User: The target is eL20, an archaeal protein of the large ribosomal subunit, and the site lies along its strands and an adjoining loop. The starting design is a helical minibinder of 86 residues.

Target sequence: MNAYRAVGALKTGKFSWQKFSLELAADDEAQVTEQVYSNLGSRHKLKRQQIRIDEITLLDKDSITDITVQYLVGGAQ

Starting binder: SLWAVENAAYSALFLGEDALEEETDEDLRSILRDIIKYSHGYLEDKKHRRRYARELRKARDRLRPYARGSEIALEIYKNLTIVINN

Computed backbone of the complex, before any changes:
């Protein structure tokens, strides 16, 4: 299980987009994509075309800032 | 602010992709491809942002005649103006 940062934008209006940046624990980039759509779509009531991912970056353990992601990647300690 | 500029760059990128998908005018399609390419570069390659902003200014100026007859072209034009004036 690895830590990733997903960056992109979510639609805030007919012609406007707002940047998002998320830290996520996942096994690969395909799983990151699924988690982004599930989490943002659920929280913001957005359809998939209203959420667009621009970049997925693998994070070093020292770069992780989210406590839950640190726990999931570094193990239960 | 940098936040507003990045939001505008993402808006230009994704509006450009949406417009390209429906557009049949080959001159406008060429402009939209440049907008998509250079907006993406502006977002990903922060070290060369001034270079991407210069290319986006050229593409925005070419887009201007279309902004009178297309709401999406007008909104792309507005977002690009935010990006290049920073």
């Amino acid at each position: 299980m690895n830590a990733y940062r997903a960056v992109g934008a979510l639609k805030t209006g007919k012609f406007s987009w707002q940047k998002f940046s998320l830290e996520l624990a996942a096994d690969d980039e395909a799983q990151v994509t699924e988690q982004v759509y599930s989490n943002l779509g659920s929280r913001h009531k957005l359809k998939r075309q209203q959420i667009r991912i621009d970049e997925i970056t693998l994070l070093d353990k020292d770069s992780i800032t989210d406590i839950t992601v640190q726990y999931l990647v570094g193990g239960a300690q | 602010s940098l936040w507003a500029v990045e939001n505008a760059a993402y808006s230009a990128l994704f509006l450009g992709e949406d417009a390209l998908e429906e557009e049949t005018d080959e001159d406008l399609r060429s402009i939209l491809r440049d907008i998509i390419k250079y907006s993406h570069g502006y977002l990903e390659d922060k070290k060369h942002r001034r270079r991407y902003a210069r290319e986006l200014r050229k593409a925005r100026d070419r887009l201007r005649p279309y902004a009178r007859g297309s709401e999406i072209a007008l909104e792309i034009y507005k977002n690009l103006t935010i990006v290049i004036n920073n």

What does the site offer?

Reply: The target's strands present small Gly8 and Ala9, aromatic Trp17, polar Gln18, basic Lys19 and Arg52, and acidic Asp54 and Glu55. The loop adds Lys14 and Phe15. All structures and outcomes here come from a structure prediction model, so real binding may differ. Each candidate is built from and compared with the best design so far, the incumbent.

User: What does E75H do?

Reply: It is predicted to bind better and becomes the incumbent. In binder helix 4, both Glu75 and its replacement lie against target Phe15. The contact is the same, but a histidine ring may suit an aromatic neighbour better than a carboxylate does.

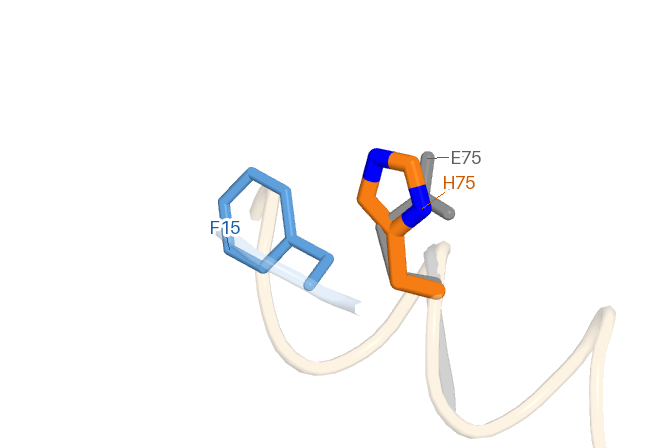
E75H is shown beside target Phe15, with the old side chain gray, the new one orange and the target blue. These views use one predicted model apiece and draw its polar contacts as dashes; the description keeps to bonds found in a majority of the models.

User: How about F14L+E44N?

Reply: Predicted affinity falls sharply. In the incumbent, Phe14 of helix 1 nestles against target Ala9, Trp17 and Arg52, while Glu44 of helix 2 sits near the similarly charged target Glu55. The candidate cannot be placed reliably on the target. Losing the ring may be costly, but the two mutations cannot be separated here.

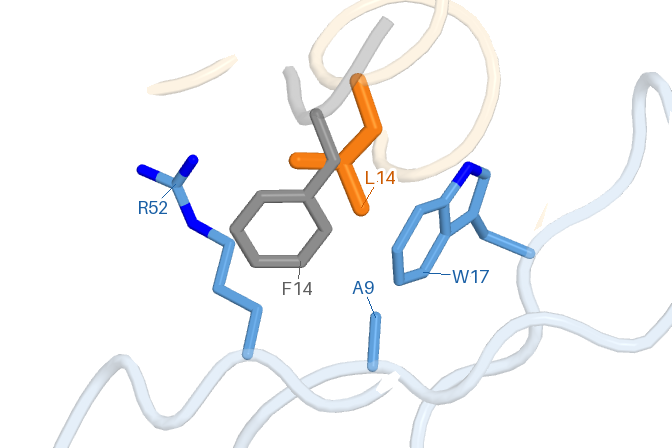
F14L is shown with target Ala9, Trp17 and Arg52.

User: And Y10V+F14L?

Reply: This is expected to be a much weaker binder. Tyr10, in binder helix 1, covers target Gly8, Ala9 and Lys19 and hydrogen-bonds to Asp54. With both it and binder Phe14 made smaller, no dependable binding arrangement emerges, perhaps because too much of the strand surface is left uncovered.

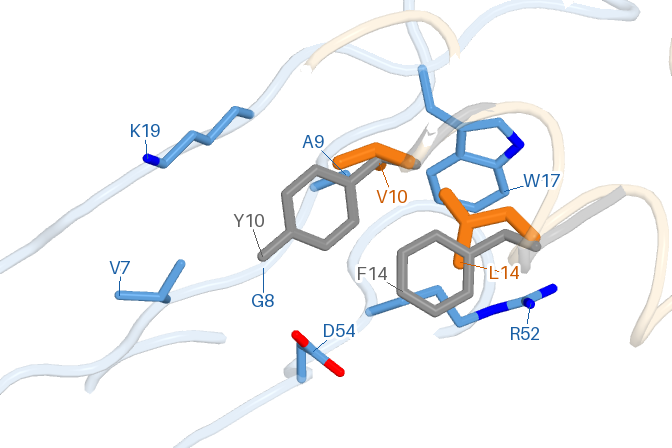
Y10V+F14L is overlaid on the incumbent's pose, near target Gly8, Ala9, Trp17, Lys19, Arg52 and Asp54.

User: What happens with S11L+I72W?

Reply: The pair brings a large predicted loss. Binder Ser11 in helix 1 hydrogen-bonds to the backbone of target Trp17, and Ile72 in helix 4 rests on target Phe15. The candidate's placement is uncertain. Leucine lacks serine's hydroxyl and both mutations add bulk, so either could be responsible.

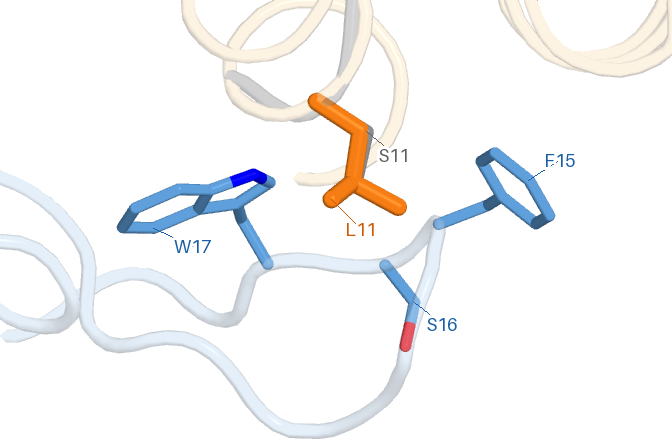
S11L is overlaid on the incumbent's pose beside target Phe15, Ser16 and Trp17.

User: What about F14H?

Reply: It is predicted to bind far worse. The phenylalanine's contacts with target Ala9, Trp17 and Arg52 give way to a poorly defined complex. Histidine keeps a flat ring but is smaller and more polar, which suggests that a ring alone is insufficient here.

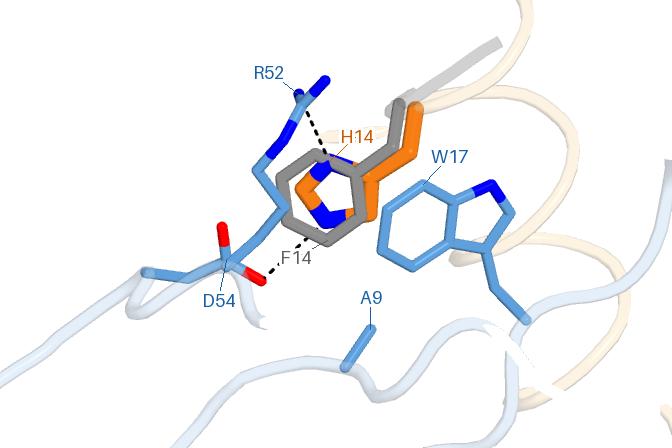
F14H appears with target Ala9, Trp17, Arg52 and Asp54.

User: How does L15N fare?

Reply: Predicted affinity rises, and L15N joins E75H in the incumbent. Leu15, in binder helix 1, simply leans on target Phe15. Asparagine preserves that contact and adds hydrogen bonds to the backbone of target Phe15 and to Trp17. Its amide probably helps by satisfying polar groups that leucine cannot.

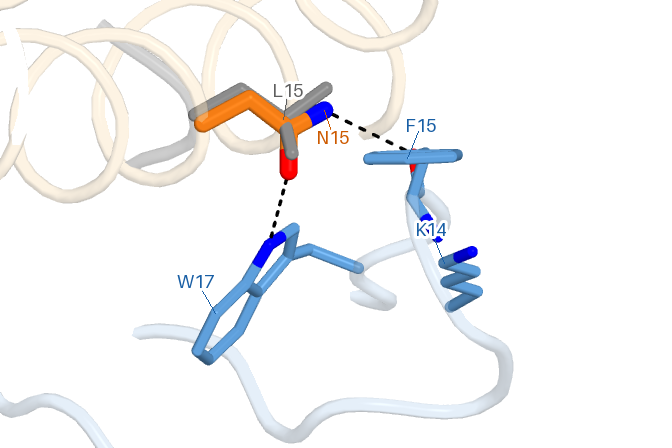
L15N is shown with target Lys14, Phe15 and Trp17.

User: What comes of E44R+N79L?

Reply: The pair is predicted to stabilize the complex, and both are carried forward. Binder Glu44 faces the acidic target Asp54 and Glu55, whereas Arg44 forms salt bridges with them. Position 79 in helix 4 only grazes target Phe15, before and after, and binder Asn15 loses its hydrogen bond to target Trp17. Turning repulsion into attraction is the likelier explanation, although neither mutation is tested alone.

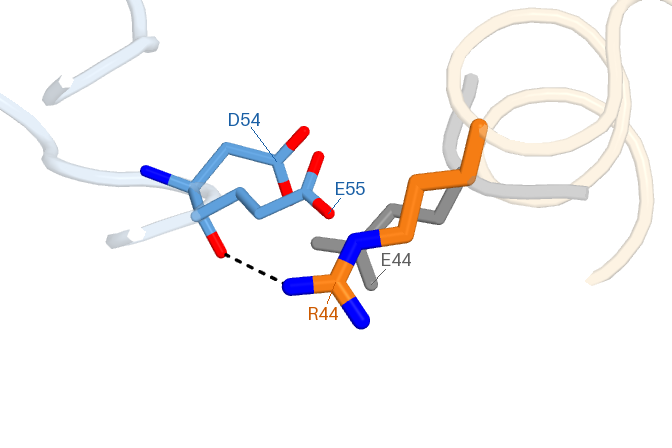
E44R is shown with target Asp54 and Glu55.

User: And S11N+F14Y?

Reply: This candidate is expected to be a far weaker binder. Its Asn11 keeps the bond to the target Trp17 backbone. Its Tyr14 retains the ring's packing and hydrogen-bonds to target Asp54, but lacks the backbone hydrogen bond to target Arg52.

Elsewhere, binder Asp18 gains a salt bridge to target Lys11, and binder His75 bonds to the target Phe15 backbone. Meanwhile, binder Glu6 lets go of target Lys19, and binder Asn7 of target Gln18. The larger side chains may shift helix 1, though the contacts do not clearly explain so large a loss.

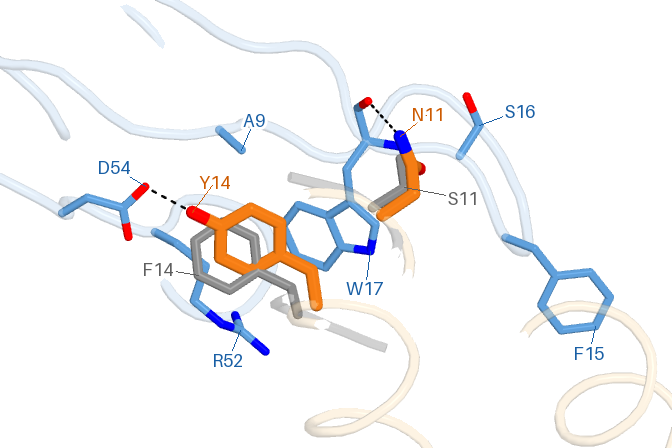
S11N+F14Y appears with target Ala9, Phe15, Ser16, Trp17, Arg52 and Asp54.

User: What does F14M do?

Reply: It is predicted to destabilize the complex greatly. With methionine, the binder has no reliable position on the target. This side chain is hydrophobic but flexible, and probably cannot reproduce the flat face that phenylalanine offers target Ala9, Trp17 and Arg52.

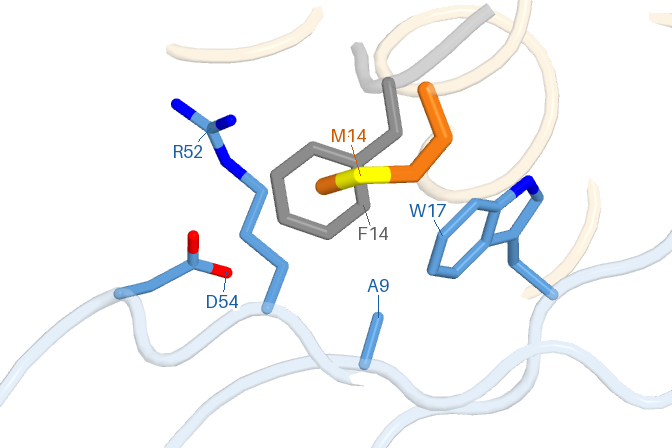
F14M is shown with target Ala9, Trp17, Arg52 and Asp54.

User: How about E71W?

Reply: It is predicted to bind worse, so the incumbent stays. Glu71, in binder helix 4, forms a salt bridge with target Lys14 and lies against target Phe15. Tryptophan gives up the bridge and hardly reaches that ring, perhaps because it is too bulky to settle beside it.

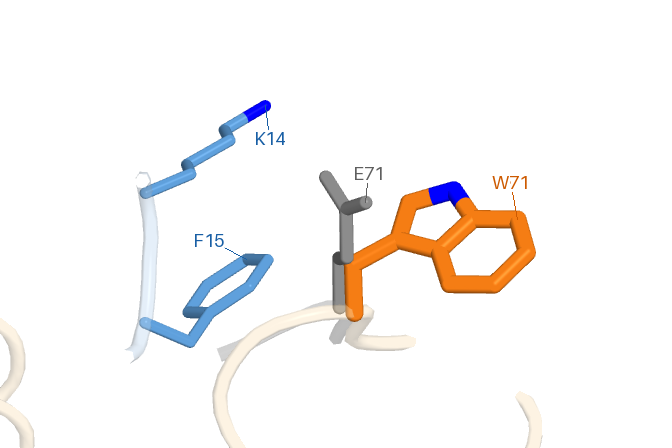
E71W is shown beside target Lys14 and Phe15.

User: And F14V?

Reply: Predicted affinity drops steeply, and the model finds no trustworthy arrangement. Short, branched valine probably cannot span target Ala9, Trp17 and Arg52 as phenylalanine does, and it is also less suited to a helix.

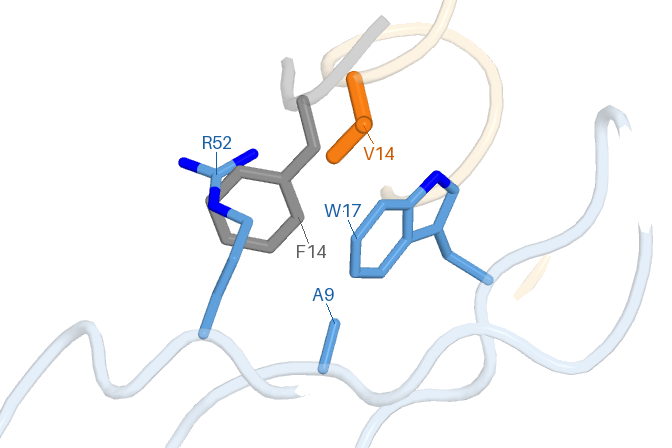
F14V appears with target Ala9, Trp17 and Arg52.

User: What happens with E71V?

Reply: Predicted affinity is about unchanged, and the incumbent keeps Glu71. Valine loses the salt bridge to target Lys14 but stays against target Phe15. Set beside the tryptophan result, this suggests that the packing matters more than the charge pair.

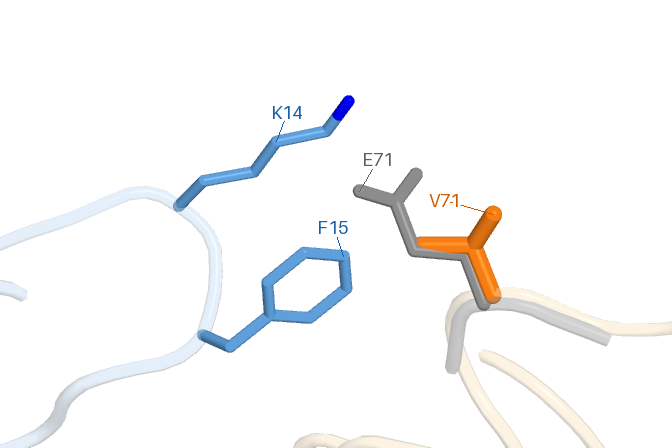
E71V is shown beside target Lys14 and Phe15.

User: What about A19R?

Reply: It is predicted to bind about as well and is not adopted. Neither alanine nor arginine at this helix 1 position makes lasting contact with the target. Binder Arg44 picks up packing against target Asp54, with no evident benefit.

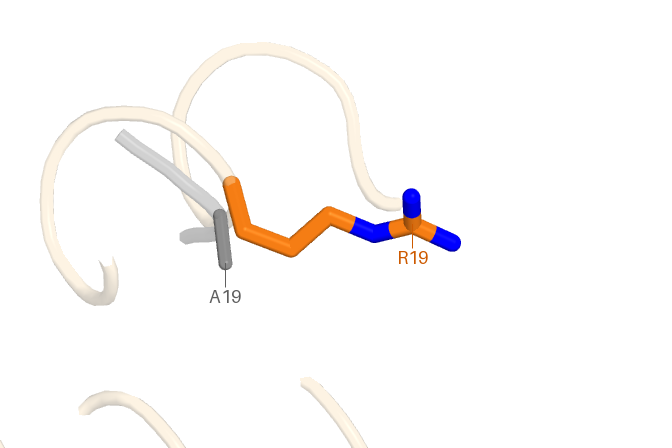
A19R is shown with no target residue close enough to draw.

User: How does N7R fare?

Reply: The result is a large predicted loss. Asn7, in binder helix 1, touches target Gln18 and hydrogen-bonds to the backbone of target Lys19. With arginine, the binding geometry is unresolved. It may be too long for that close approach, and it would bring positive charge near the lysine.

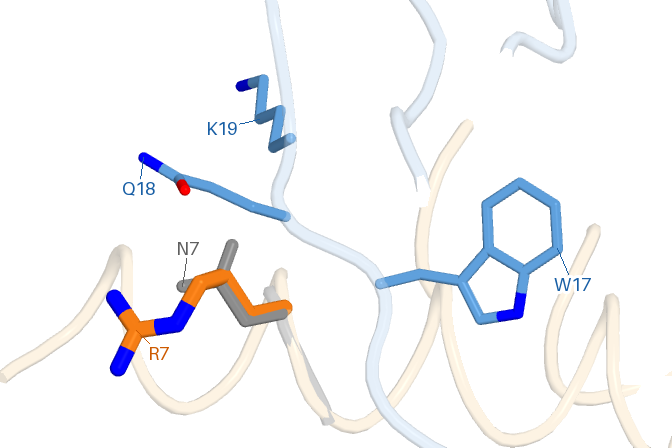
N7R is overlaid on the incumbent's pose near target Trp17, Gln18 and Lys19.

User: What comes of F14Y+I72E?

Reply: This is expected to be a much weaker binder, with no convincing placement. Tyrosine adds a hydroxyl where binder Phe14 meets the strands, and glutamate puts a charge where binder Ile72 meets target Phe15. Either could disturb the packing, and neither is tested alone.

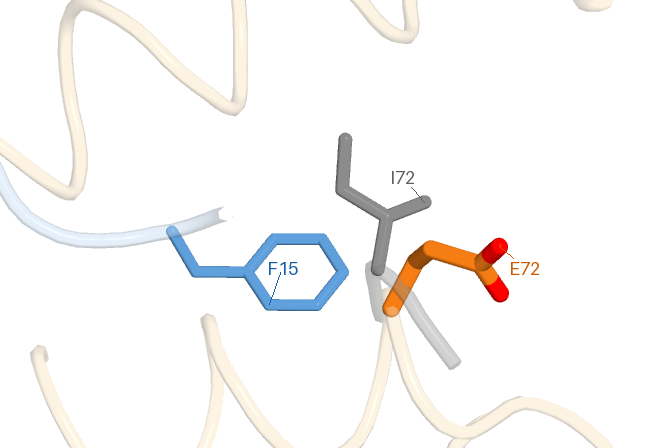
I72E is overlaid on the incumbent's pose beside target Phe15.

User: And D18P+R44K?

Reply: Together they are predicted to destabilize the complex severely. In the incumbent, Asp18 pairs with target Arg52, and Arg44 with target Asp54 and Glu55. The candidate's contacts are too uncertain to read. Lysine keeps the positive charge, whereas proline removes an acid and may distort helix 1, making it the more plausible but unproven cause.

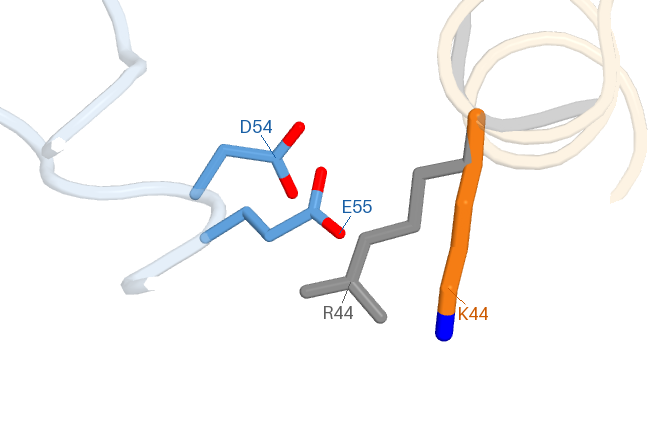
R44K is overlaid on the incumbent's pose near target Asp54 and Glu55.

User: What does E6P do?

Reply: It is predicted to bind far worse. Glu6, in binder helix 1, lies along target Lys19 and forms a salt bridge with it, while proline only brushes it. Binder Lys46 also ceases to sit near that lysine, but any relief from repulsion appears outweighed by the lost bridge, strain in the helix, or both.

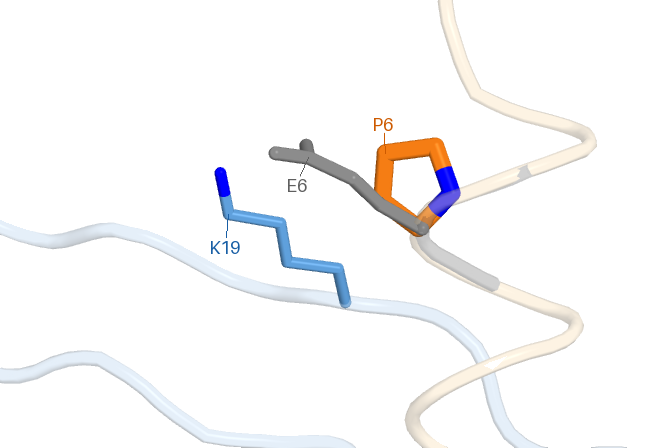
E6P is shown beside target Lys19.

User: Which design comes out best overall?

Reply: The incumbent carrying L15N+E44R+E75H+N79L, which is expected to be a much stronger binder than the start and has a confidently predicted interface.

Its sequence: SLWAVENAAYSALFNGEDALEEETDEDLRSILRDIIKYSHGYLRDKKHRRRYARELRKARDRLRPYARGSEIALHIYKLLTIVINN

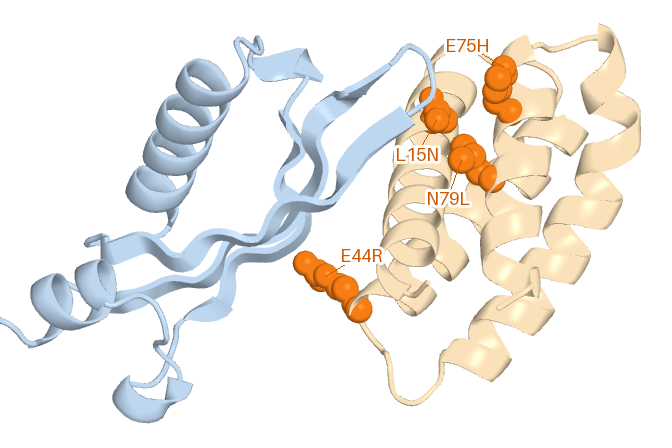
The whole complex shows the target in pale blue and the binder in pale orange, with the side chains from L15N+E44R+E75H+N79L as orange spheres.

User: What does this target want from a binder?

Reply: The predictions favor a helix that lays aromatic rings across the target's strands. Binder Phe14, against target Ala9, Trp17 and Arg52, has the clearest support, since histidine, methionine and valine each bring a large predicted loss. Binder Tyr10 covers the neighbouring surface, though its contribution is not isolated. Around these rings, the favored design uses compact polar residues, Asn7, Ser11 and Asn15, to hydrogen-bond to the target backbone.

They also favor complementary charges: binder Glu6 opposite target Lys19 and, on evidence from paired mutations, binder Asp18 opposite target Arg52 and binder Arg44 opposite target Asp54 and Glu55. From helix 4, they favor side chains that stay against target Phe15, namely glutamate or valine at 71, isoleucine at 72 and histidine at 75.

The changes to avoid, by these predictions, are replacing binder Phe14, putting proline in the contact stretch of helix 1, and placing arginine at 7 or tryptophan at 71. More tentatively, they argue against larger residues at 11, bulk or charge at 72, and an acid at 44.